A single tryptophan stands out on a patch of helix that is otherwise crowded with glutamates. It offers a flat aromatic surface where most neighboring side chains offer negative charge. The patch belongs to a cyclic AMP receptor-like protein from Syntrophus, and the binder facing it is a nanobody, a small antibody domain that reaches its target mainly through three loops, CDR1, CDR2 and CDR3.

Target sequence: MLNVNRSEGMIPAVSSLEERAELLERSQWMPELSWRQVENLARYLQGARTVRGGTMIHEGSREAFMCILAEGRVHIIKEDVEGREKLLSVITRGQTFGEMSLFDGEPRSASVKAAEDTTVLVLTRANLHRLMEEAPILGAKILYKLGRLMSQRLRMTSGKLVDHL

Starting nanobody sequence: QVQLQESGGGLVQAGGSLRLSCTTSGLTSSLRTVSWFRQAPGEEREFVGAIYLAAGATDYADSVKGRFTISRDNAKNTFYLQMNSLKTEDTAVYYCAARGRRGGNIPENYDYWGQGTQVTVSS

Backbone model:
């Protein structure tokens, strides 16, 4: 069962495997996967929707999942030491968010809010572990992709930090 | 082994509507996506919209979203592009294309093409 933050907007969307696979294809995330791999990956994903303005991830919460953004736009927001909200990044179709908690199990480092009505595919930590056990080659491709993405984001964040020192 | 034929193009006033048809034949059971592309003189072909055949989901280019709608009639093996609120910048040759494999919605990923139908939007 998908157990995402329910107070503000992520509404589980129960869809067929075919609908989830099509949604993943439409997202254009990992176009290098074959159709069979997309169908297999879709077995580990859950669909969810959030209306514009809804909070999808609260800073400090402990639920461990990531999202693939299939439609819409989200903002990554973090409070500074004075409590002011700062926009860290904008996530668009074909990108992911929330993946840090899959790897380190720590509380969410930032909030994620829907800037538009969104549709996402959700990968929980439990389902990532199932994927790695049941389809280890596909799991390795996913982990490698996420590692590259996190490396790219670290390079970008380091550059922005220098500009604000 | 898949043939596509567009029809329904023509001259229309700005603000008007037009419906294009794409009739498919041949070995169509292998298709996964049908799309419309367009090409204005001197430009590259650009994506207009797609319909995904397993569940019927659709995608549209930002320039036409809310104005254009793709639908299908399985009994006639036909896909439609309903174009509303037409603008002069919608003037182009419109192509129906189909693919059975994955990929982004770029012309290089489409294996089967119609010959195109001209749409001209006058001011």
């Amino acid at each position: 069962m998908l157990n995402v933050n329910r107070s503000e907007g992520m509404i589980p969307a129960v869809s067929s495997l075919e609908e989830r696979a099509e949604l993943l294809e439409r997202s254009q995330w990992m176009p290098e996967l074959s159709w069979r791999q997309v169908e297999n990956l879709a077995r580990y994903l859950q669909g969810a929707r959030t209306v514009r303005g809804g909070t999808m991830i609260h800073e400090g919460s402990r639920e461990a999942f990531m999202c693939i953004l299939a439609e819409g736009r989200v903002h990554i927001i973090k409070e500074d030491v004075e409590g002011r909200e700062k926009l860290l990044s904008v996530i668009t179709r074909g990108q992911t968010f929330g993946e840090m908690s899959l790897f380190d199990g720590e509380p969410r480092s930032a909030s994620v809010k829907a800037a538009e009505d969104t549709t996402v595919l959700v990968l929980t930590r439990a389902n990532l572990h199932r994927l790695m056990e049941e389809a280890p080659i596909l799991g390795a491709k996913i982990l490698y992709k996420l590692g590259r993405l996190m490396s790219q984001r670290l390079r970008m964040t380091s550059g922005k930090l220098v500009d604000h020192l | 082994q898949v043939q596509l034929q567009e029809s329904g193009g023509g001259l229309v006033q700005a603000g008007g509507s037009l419906r294009l048809s794409c009739t498919t034949s041949g070995l169509t059971s292998s298709l996964r996506t049908v799309s419309w592309f367009r090409q204005a003189p001197g430009e590259e072909r650009e994506f207009v919209g797609a319909i995904y055949l397993a569940a019927g989901a659709t995608d549209y280019a930002d320039s036409v979203k809310g104005r254009f709608t793709i639908s299908r009639d399985n009994a006639k093996n036909t896909f439609y592009l309903q174009m509303n609120s037409l603008k002069t910048e919608d003037t182009a040759v419109y192509y129906c294309a189909a693919r059975g494999r994955r990929g982004g919605n770029i012309p290089e990923n489409y294996d089967y093409w119609g010959q195109g139908t001209q749409v001209t939007v006058s001011s």

Residues are numbered sequentially along each chain, so the nanobody numbers differ from standard antibody schemes. The structures and outcomes below are all computed predictions, and only experiments could confirm them.

The tryptophan is the target's W35. Around it lie the target's acidic E19, E22 and E25, the apolar V38, and the basic R26, with R93 on a nearby loop. In the starting model, CDR1 placed R32 against W35. CDR2 set Y52 over E22, E25 and R26, laid A54 and A55 along E19 and E22, and paired the acid D59 with R26 and R93. CDR3 brought two more arginines, R99 and R102, to E25. Each variant below was built on the best design so far.

Variant 1: R32Y

R32 sat in CDR1 and lay against the target's W35, with several target glutamates nearby. The mutation exchanged a long, positively charged side chain for an aromatic, neutral one.

The variant ranked worse in the prediction, so the starting design was kept. The model gave no reliable placement for Y32. A likely reason is the loss of positive charge beside an acidic surface, which the tyrosine ring did not make up for.

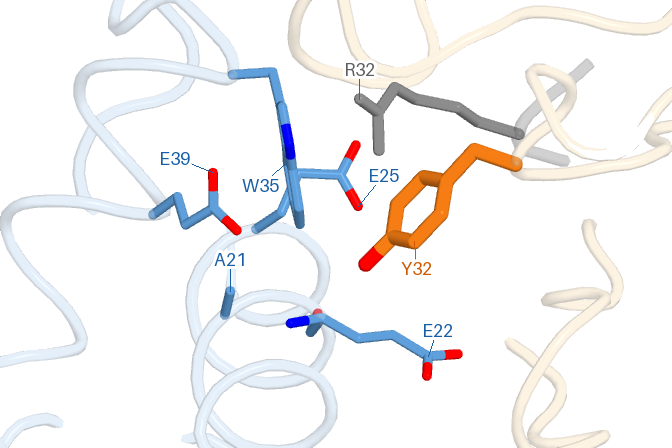
Close-up of R32Y near the target's A21, E22, E25, W35 and E39, with the old side chain in gray, the new one in orange and the target's residues in blue. These views use one predicted model apiece and draw its polar contacts as dashes; the text goes by what most predictions agree on, which may be fewer bonds.

Variant 2: A55V

A55, in CDR2, rested on the target's E19, and its backbone hydrogen-bonded to E22. Valine is also apolar but somewhat larger.

Predicted affinity increased by a large margin, and A55V became the best design so far. V55 kept the backbone bond and now touched E19, E22 and L23. Nearby, the backbones of L53 and T58 gained hydrogen bonds to E22 and R26. The added apolar surface probably suited L23.

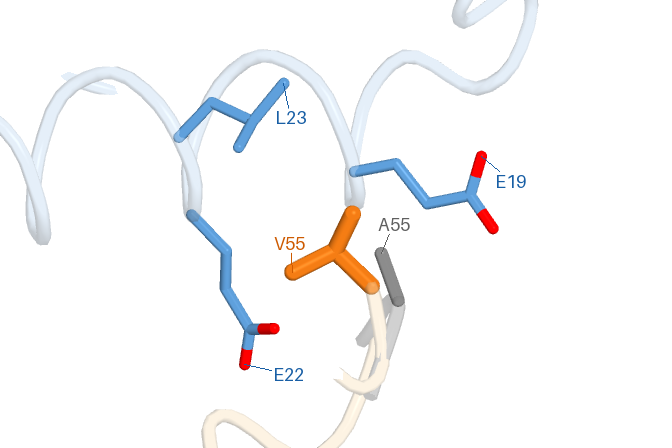
Close-up of A55V with the target's E19, E22 and L23, the old binder laid onto the new pose.

Variant 3: R102Q

In CDR3, R102 formed a salt bridge with the target's E25, hydrogen-bonded to the backbone of M30 and L33, and lay against P31, S34, W35 and V38. Glutamine is polar too, but shorter and uncharged.

This variant came out far behind in the prediction, and the A55V design stayed in place. Q102 had no dependable position in the model. Glutamine could not replace the salt bridge, and it offered little apolar surface in exchange, which may explain the drop.

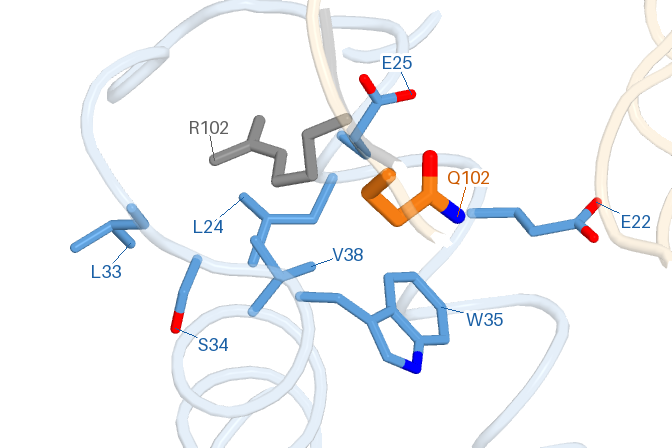
Close-up of R102Q with the target's E22, L24, E25, L33, S34, W35 and V38.

Variant 4: G103N

G103, next along CDR3, had no side chain to offer, but its backbone hydrogen-bonded to the target's E25. Asparagine added a small polar group.

The modelled interface improved, and G103N was carried forward. N103 lay against E25, and its side chain hydrogen-bonded to the backbone of L33. The neighborhood also shifted: R32 moved its salt bridge from E39 to E25, while R102 lost its contacts with E25. The new polar contacts of N103 plausibly outweighed that loss.

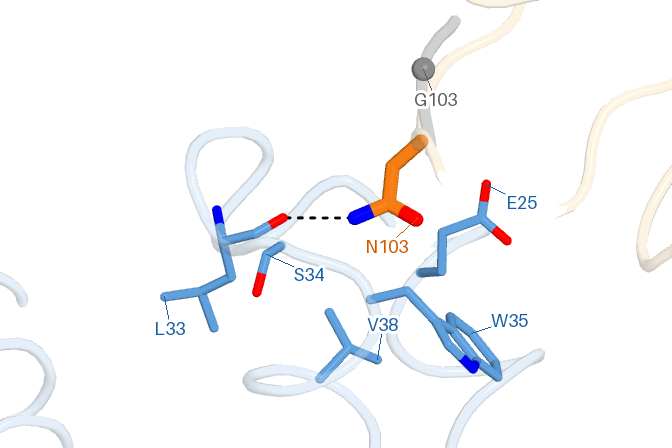
Close-up of G103N with the target's E25, L33, S34, W35 and V38.

Variant 5: A54R

A54, in CDR2, nestled against the target's E18, E19 and E22, with a backbone hydrogen bond to E22. Arginine brought positive charge to this acidic spot, along with much more bulk.

Predicted affinity decreased sharply, and the G103N design remained the best so far. R54 did form a salt bridge with E18, but its backbone bond to E22 was gone, as were that of L53 and the salt bridge of R32 with E25. The larger side chain probably disturbed a close fit, at a cost that one new charge pair did not repay.

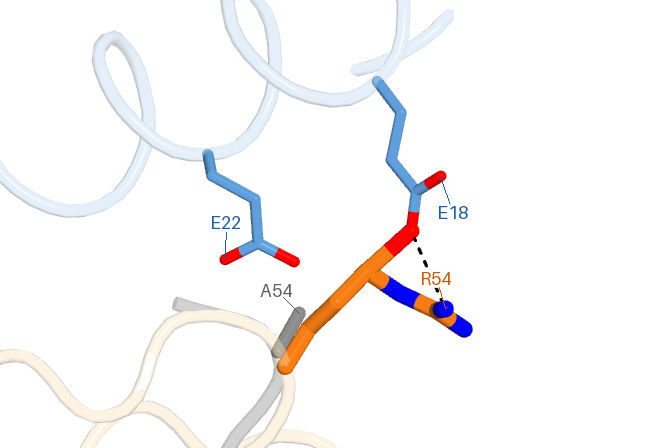
Close-up of A54R with the target's E18 and E22, the old binder laid onto the new pose.

Variant 6: A57I/R102F

A57, in CDR2, touched the target's R26. R102 no longer had a steady contact with the target. Isoleucine enlarged an apolar side chain, and phenylalanine replaced a charged chain with an aromatic one.

The pair ranked better, and both mutations were carried forward. I57 still touched R26, while F102 now covered A21, E22, E25, V38 and E39. R32 moved to E18, forming a salt bridge there, and R101 settled against W35. The broad apolar surface of F102 may have helped, though the two mutations were not tested apart.

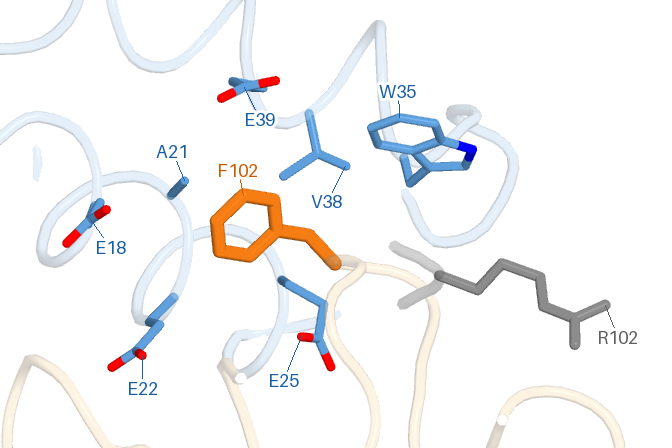
Close-up of R102F with the target's E18, A21, E22, E25, W35, V38 and E39, the old binder laid onto the new pose.

Variant 7: A54P/F102H

A54 still lay against the target's E18, E19 and E22 and kept its backbone bond to E22. F102 covered A21, V38 and the glutamates around them. Proline is rigid and lacks a backbone N–H, and histidine is a smaller, more polar ring.

The variant ranked far worse, so the A57I/R102F design stood. Neither new residue was placed with confidence. Proline may have upset the backbone pairing and histidine may have fitted the apolar contacts less well, but the pair cannot show which mattered.

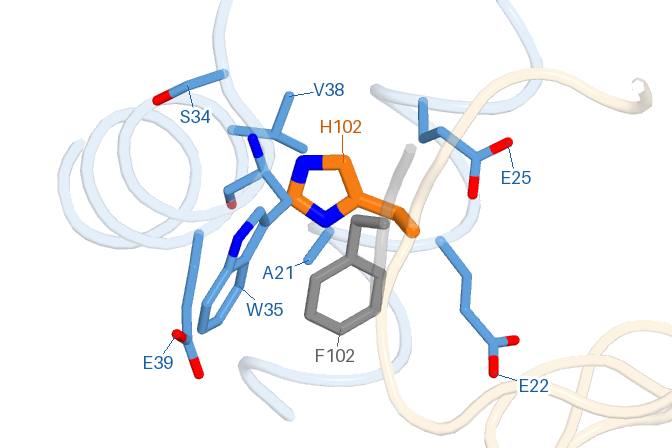
Close-up of F102H with the target's A21, E22, E25, S34, W35, V38 and E39, the variant laid onto the earlier design's pose.

Variant 8: V55N

V55 touched the target's E19 and L23, and its backbone bonded to E22. Asparagine is similar in size but polar.

The modelled interface deteriorated badly, and V55 was retained. No trustworthy contacts could be read for N55. The likely reason is that a polar side chain was a poor partner for L23.

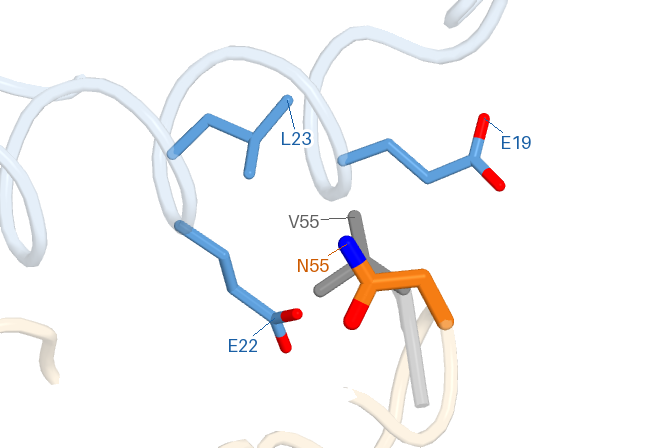
Close-up of V55N with the target's E19, E22 and L23, the variant laid onto the earlier design's pose.

Variant 9: A54R/R101W

A54 held its place against the target's E18, E19 and E22, backbone bond included, while R101 of CDR3 lay on W35. One mutation added a charged chain in CDR2, and the other exchanged a charged chain for a large aromatic one in CDR3.

The pair came out far behind in the prediction and was not kept. The model placed neither R54 nor W101 reliably. A54R had already done poorly alone, so its bulk may again have been a problem. The effect of R101W remained unknown.

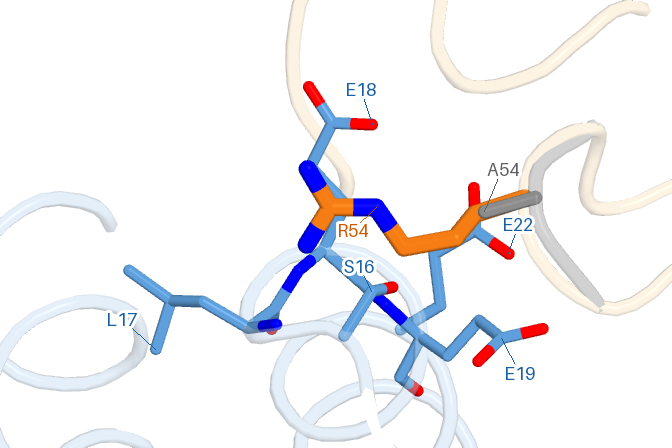
Close-up of A54R with the target's S16, L17, E18, E19 and E22, the variant laid onto the earlier design's pose.

Variant 10: I57V/N103D

I57 lay against the target's R26, and N103 made only slight contact with E25 and W35. Valine trimmed the first side chain slightly, and aspartate gave the second a negative charge.

Predicted affinity fell steeply, and the best design so far was unchanged. Neither replacement had a clear position. Negative charge near E25 could have been repelled, but the two mutations were not separated.

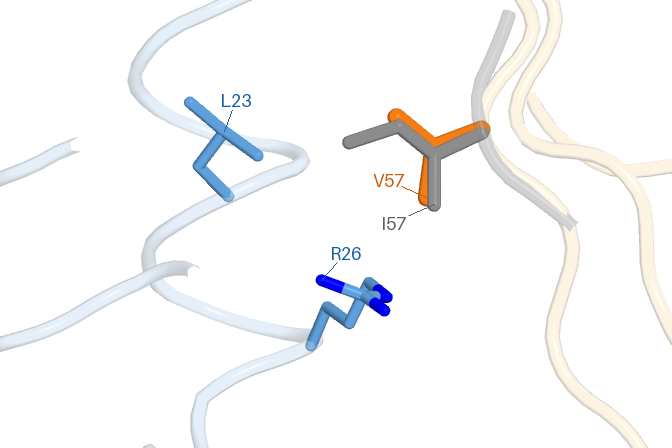
Close-up of I57V with the target's L23 and R26, the variant laid onto the earlier design's pose.

Variant 11: T58Q/F102N

T58, in CDR2, only grazed the target's R26, whereas F102 had its wide contact with A21, E22, E25, V38 and E39. Glutamine lengthened the first side chain, and asparagine replaced the second with a small polar one.

The variant ranked worse, and the A57I/R102F design was kept. Q58 touched R26 as lightly as before, while N102 retained only a slight contact with E25. R32 returned to W35 and N103 regained its contacts with E25 and L33, yet L53 lost its backbone bond to E22. The lost aromatic surface at 102 is a plausible cause, though T58Q may have contributed.

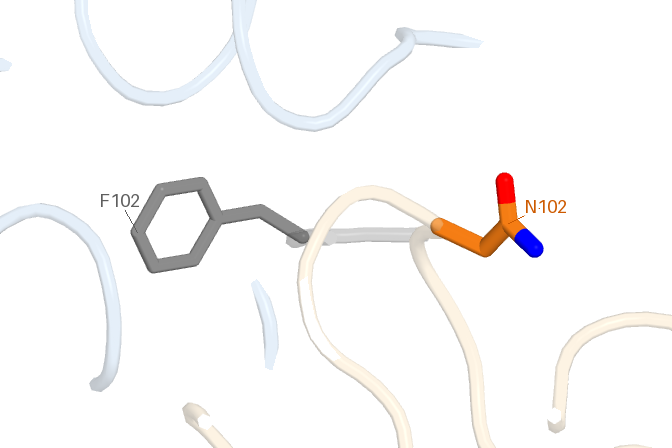
Close-up of F102N, the old binder laid onto the new pose, with no target residue close enough to be drawn.

Variant 12: A54S/V55E

These neighbors in CDR2 both had backbone bonds to the target's E22. A54 also touched E18 and E19, and V55 touched E19 and L23. Serine added a small polar group, and glutamate added length and negative charge.

The modelled interface deteriorated greatly, and neither mutation was adopted. Both new side chains lacked a dependable pose. An acid at 55 would probably be repelled by E19 and E22, but the part played by A54S could not be isolated.

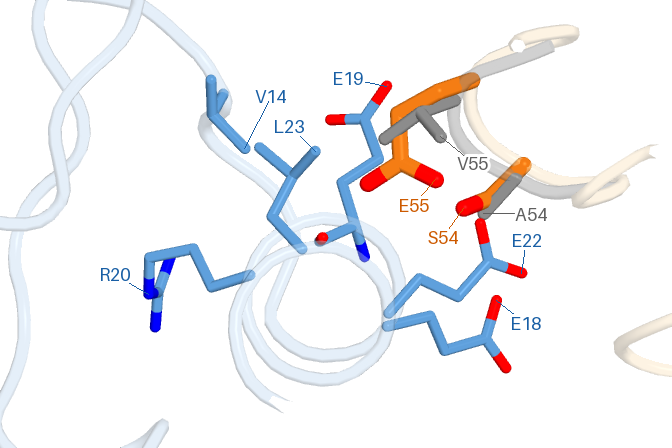
Close-up of A54S and V55E with the target's V14, E18, E19, R20, E22 and L23, the variant laid onto the earlier design's pose.

Variant 13: G104N

G104, in CDR3, hydrogen-bonded to the target's E25 through its backbone. Asparagine placed a side chain where there had been none.

This variant ranked far worse, leaving the best design so far in place. N104 lost the bond and only brushed Q28. R101 left W35, R32 no longer lay against E18, and F102 shifted from A21 toward W35. The added side chain probably did not fit the close approach to E25.

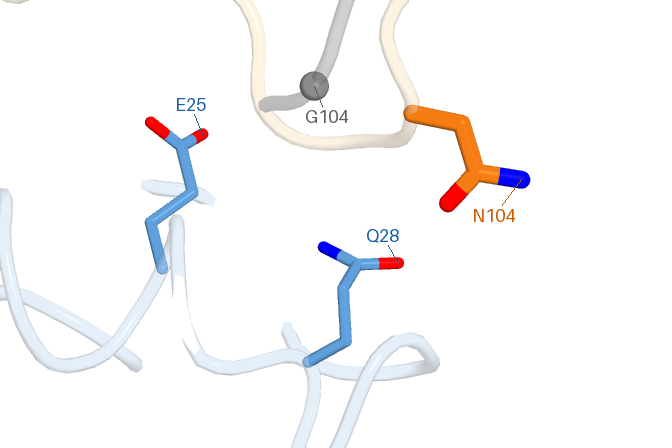
Close-up of G104N with the target's E25 and Q28.

Variant 14: T58A/G100P

T58 barely met the target's R26, and G100, in CDR3, had no steady contact. Alanine shortened the first side chain, while proline stiffened the backbone at the second.

The pair came out ahead in the prediction, and both mutations were carried forward. Neither A58 nor P100 made a steady contact with the target, so the contacts did not explain the gain. A stiffer CDR3 is one possibility, but the pair did not test it separately.

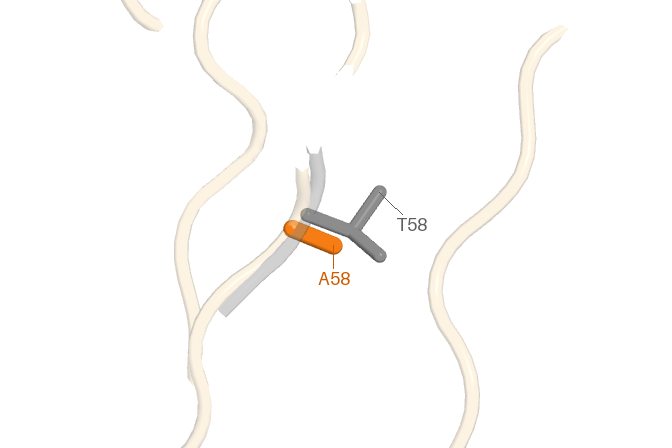
Close-up of T58A, with no target residue close enough to be drawn.

Variant 15: F102Y/G104R

F102 still spread over the target's A21, E22, E25, V38 and E39, and G104 kept its backbone bond to E25. Tyrosine added a hydroxyl to the ring, and arginine put a long charged chain in place of glycine.

Predicted affinity decreased strongly, so the T58A/G100P design was retained. Y102 touched E22, E25 and W35 but lost A21, V38 and E39. R104 made only light contacts with E25, Q28 and P31, without the backbone bond. Bulk at 104 may again have been costly, though F102Y could have shared the blame.

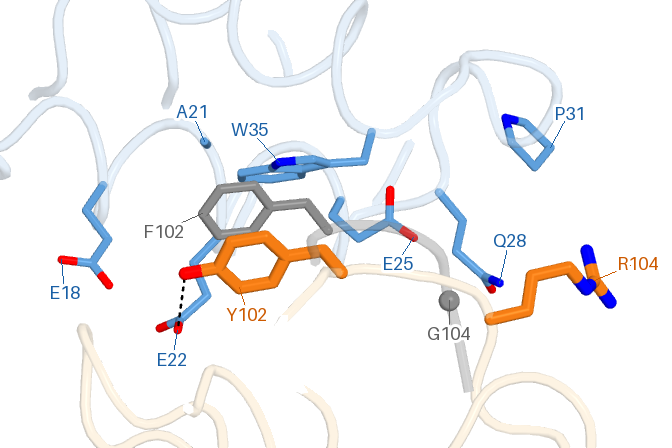
Close-up of F102Y and G104R with the target's E18, A21, E22, E25, Q28, P31 and W35.

Variant 16: L31Y

L31, in CDR1, made a faint contact with the target's E18. Tyrosine was larger and carried a polar hydroxyl.

The variant ranked far worse, and L31 was kept. Y31 had no steady contact. L53 lost its backbone bond to E22, and F102 gave up E39 while gaining W35. These shifts hint at a disturbed loop arrangement, but so small a direct contact did not fully explain so large a drop.

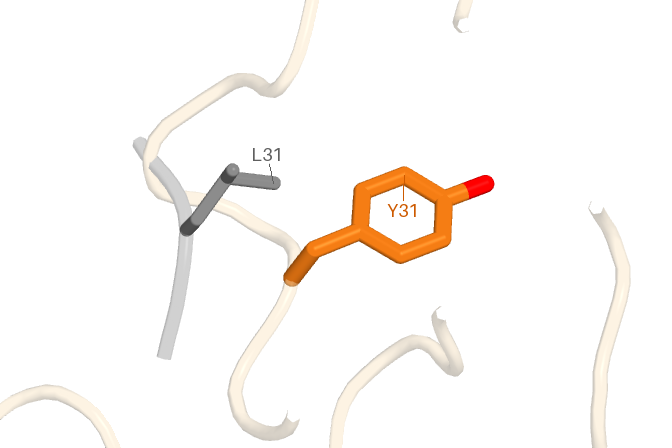
Close-up of L31Y, with no target residue close enough to be drawn.

Variant 17: Y52D

Y52, in CDR2, lay across the target's E22 and R26. Aspartate replaced its broad ring with a short, negatively charged group.

The modelled interface deteriorated by a wide margin, and Y52 stayed. D52 had no reliable placement. The loss of aromatic surface, together with negative charge near E22, probably outweighed any attraction to R26.

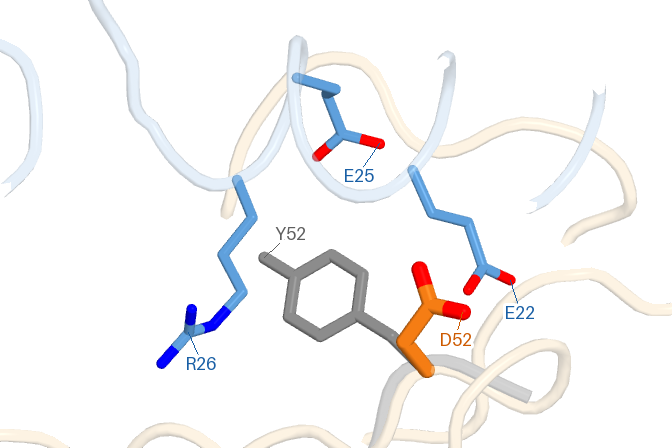
Close-up of Y52D with the target's E22, E25 and R26, the variant laid onto the earlier design's pose.

Variant 18: R32Y

This mutation had been tried on the starting design, but R32 now had a different role, lying against the target's E18 and forming a salt bridge with it. Tyrosine again removed the charge.

The variant came out far behind in the prediction and was not carried forward. Y32 made no steady contact. R101 took over a salt bridge with E18, but F102 lost its contacts with E22 and E39. As before, the missing positive charge at 32 is the likeliest reason.

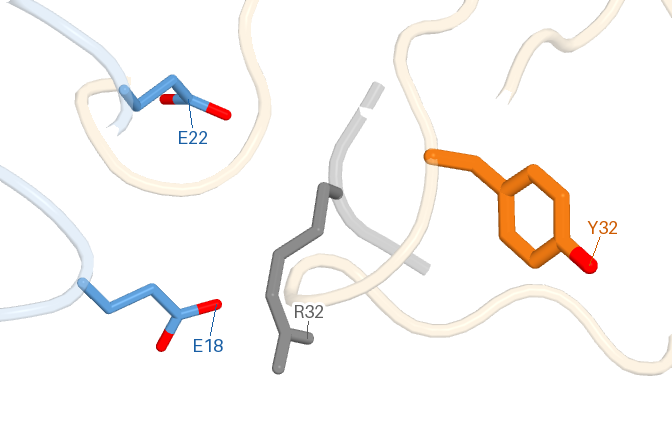
Close-up of R32Y with the target's E18 and E22.

The overall best

The best design overall was the one reached with T58A/G100P. It combined A55V, G103N, A57I, R102F, T58A and G100P, and it ranked far better than the starting nanobody.

Final nanobody sequence: QVQLQESGGGLVQAGGSLRLSCTTSGLTSSLRTVSWFRQAPGEEREFVGAIYLAVGIADYADSVKGRFTISRDNAKNTFYLQMNSLKTEDTAVYYCAARPRFNGNIPENYDYWGQGTQVTVSS

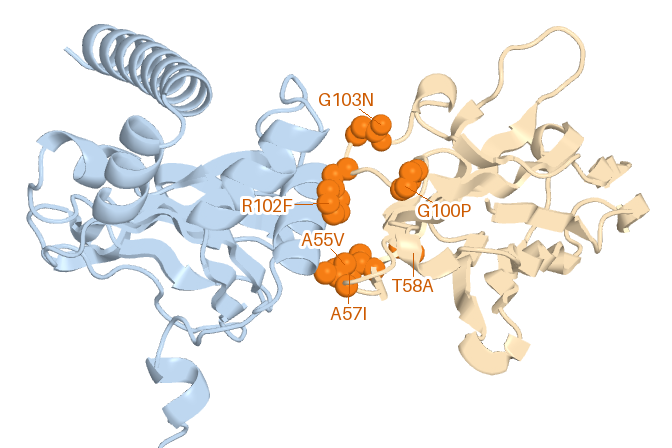
The whole final complex, with the target in pale blue, the binder in pale orange and the side chains that differ from the start as orange spheres.

What this target wants from a binder

The predictions favored a binder that answered the glutamates with positive charge and filled the gaps between them with apolar side chains. In CDR1, position 32 called for arginine, since tyrosine did worse in both settings. L31 was also best left alone, although its contacts did not show why.

CDR2 worked by close fit. Position 54 favored small alanine: arginine failed there alone, while proline and serine failed only in company. Position 55 favored valine, which beat alanine and asparagine in direct tests. Position 52 favored tyrosine over aspartate. D59 paired with the target's R26 and R93, and I57 also touched R26, but neither preference was tested cleanly.

In CDR3, phenylalanine at 102 covered the apolar A21 and V38 and the glutamates beside them. Its replacements all did worse, but always alongside another mutation. Glycine at 104 was favored for its backbone bond to E25, and asparagine at 103 improved on glycine. R99 and R101 met E25 and W35, though R99 was never varied and R101 never alone.

The predictions advised against bulk at 54 or 104, a polar side chain at 55, and loss of the charge at 32. They also gave reason for caution about adding acids near the glutamates: Y52D failed alone, and V55E and N103D failed in pairs.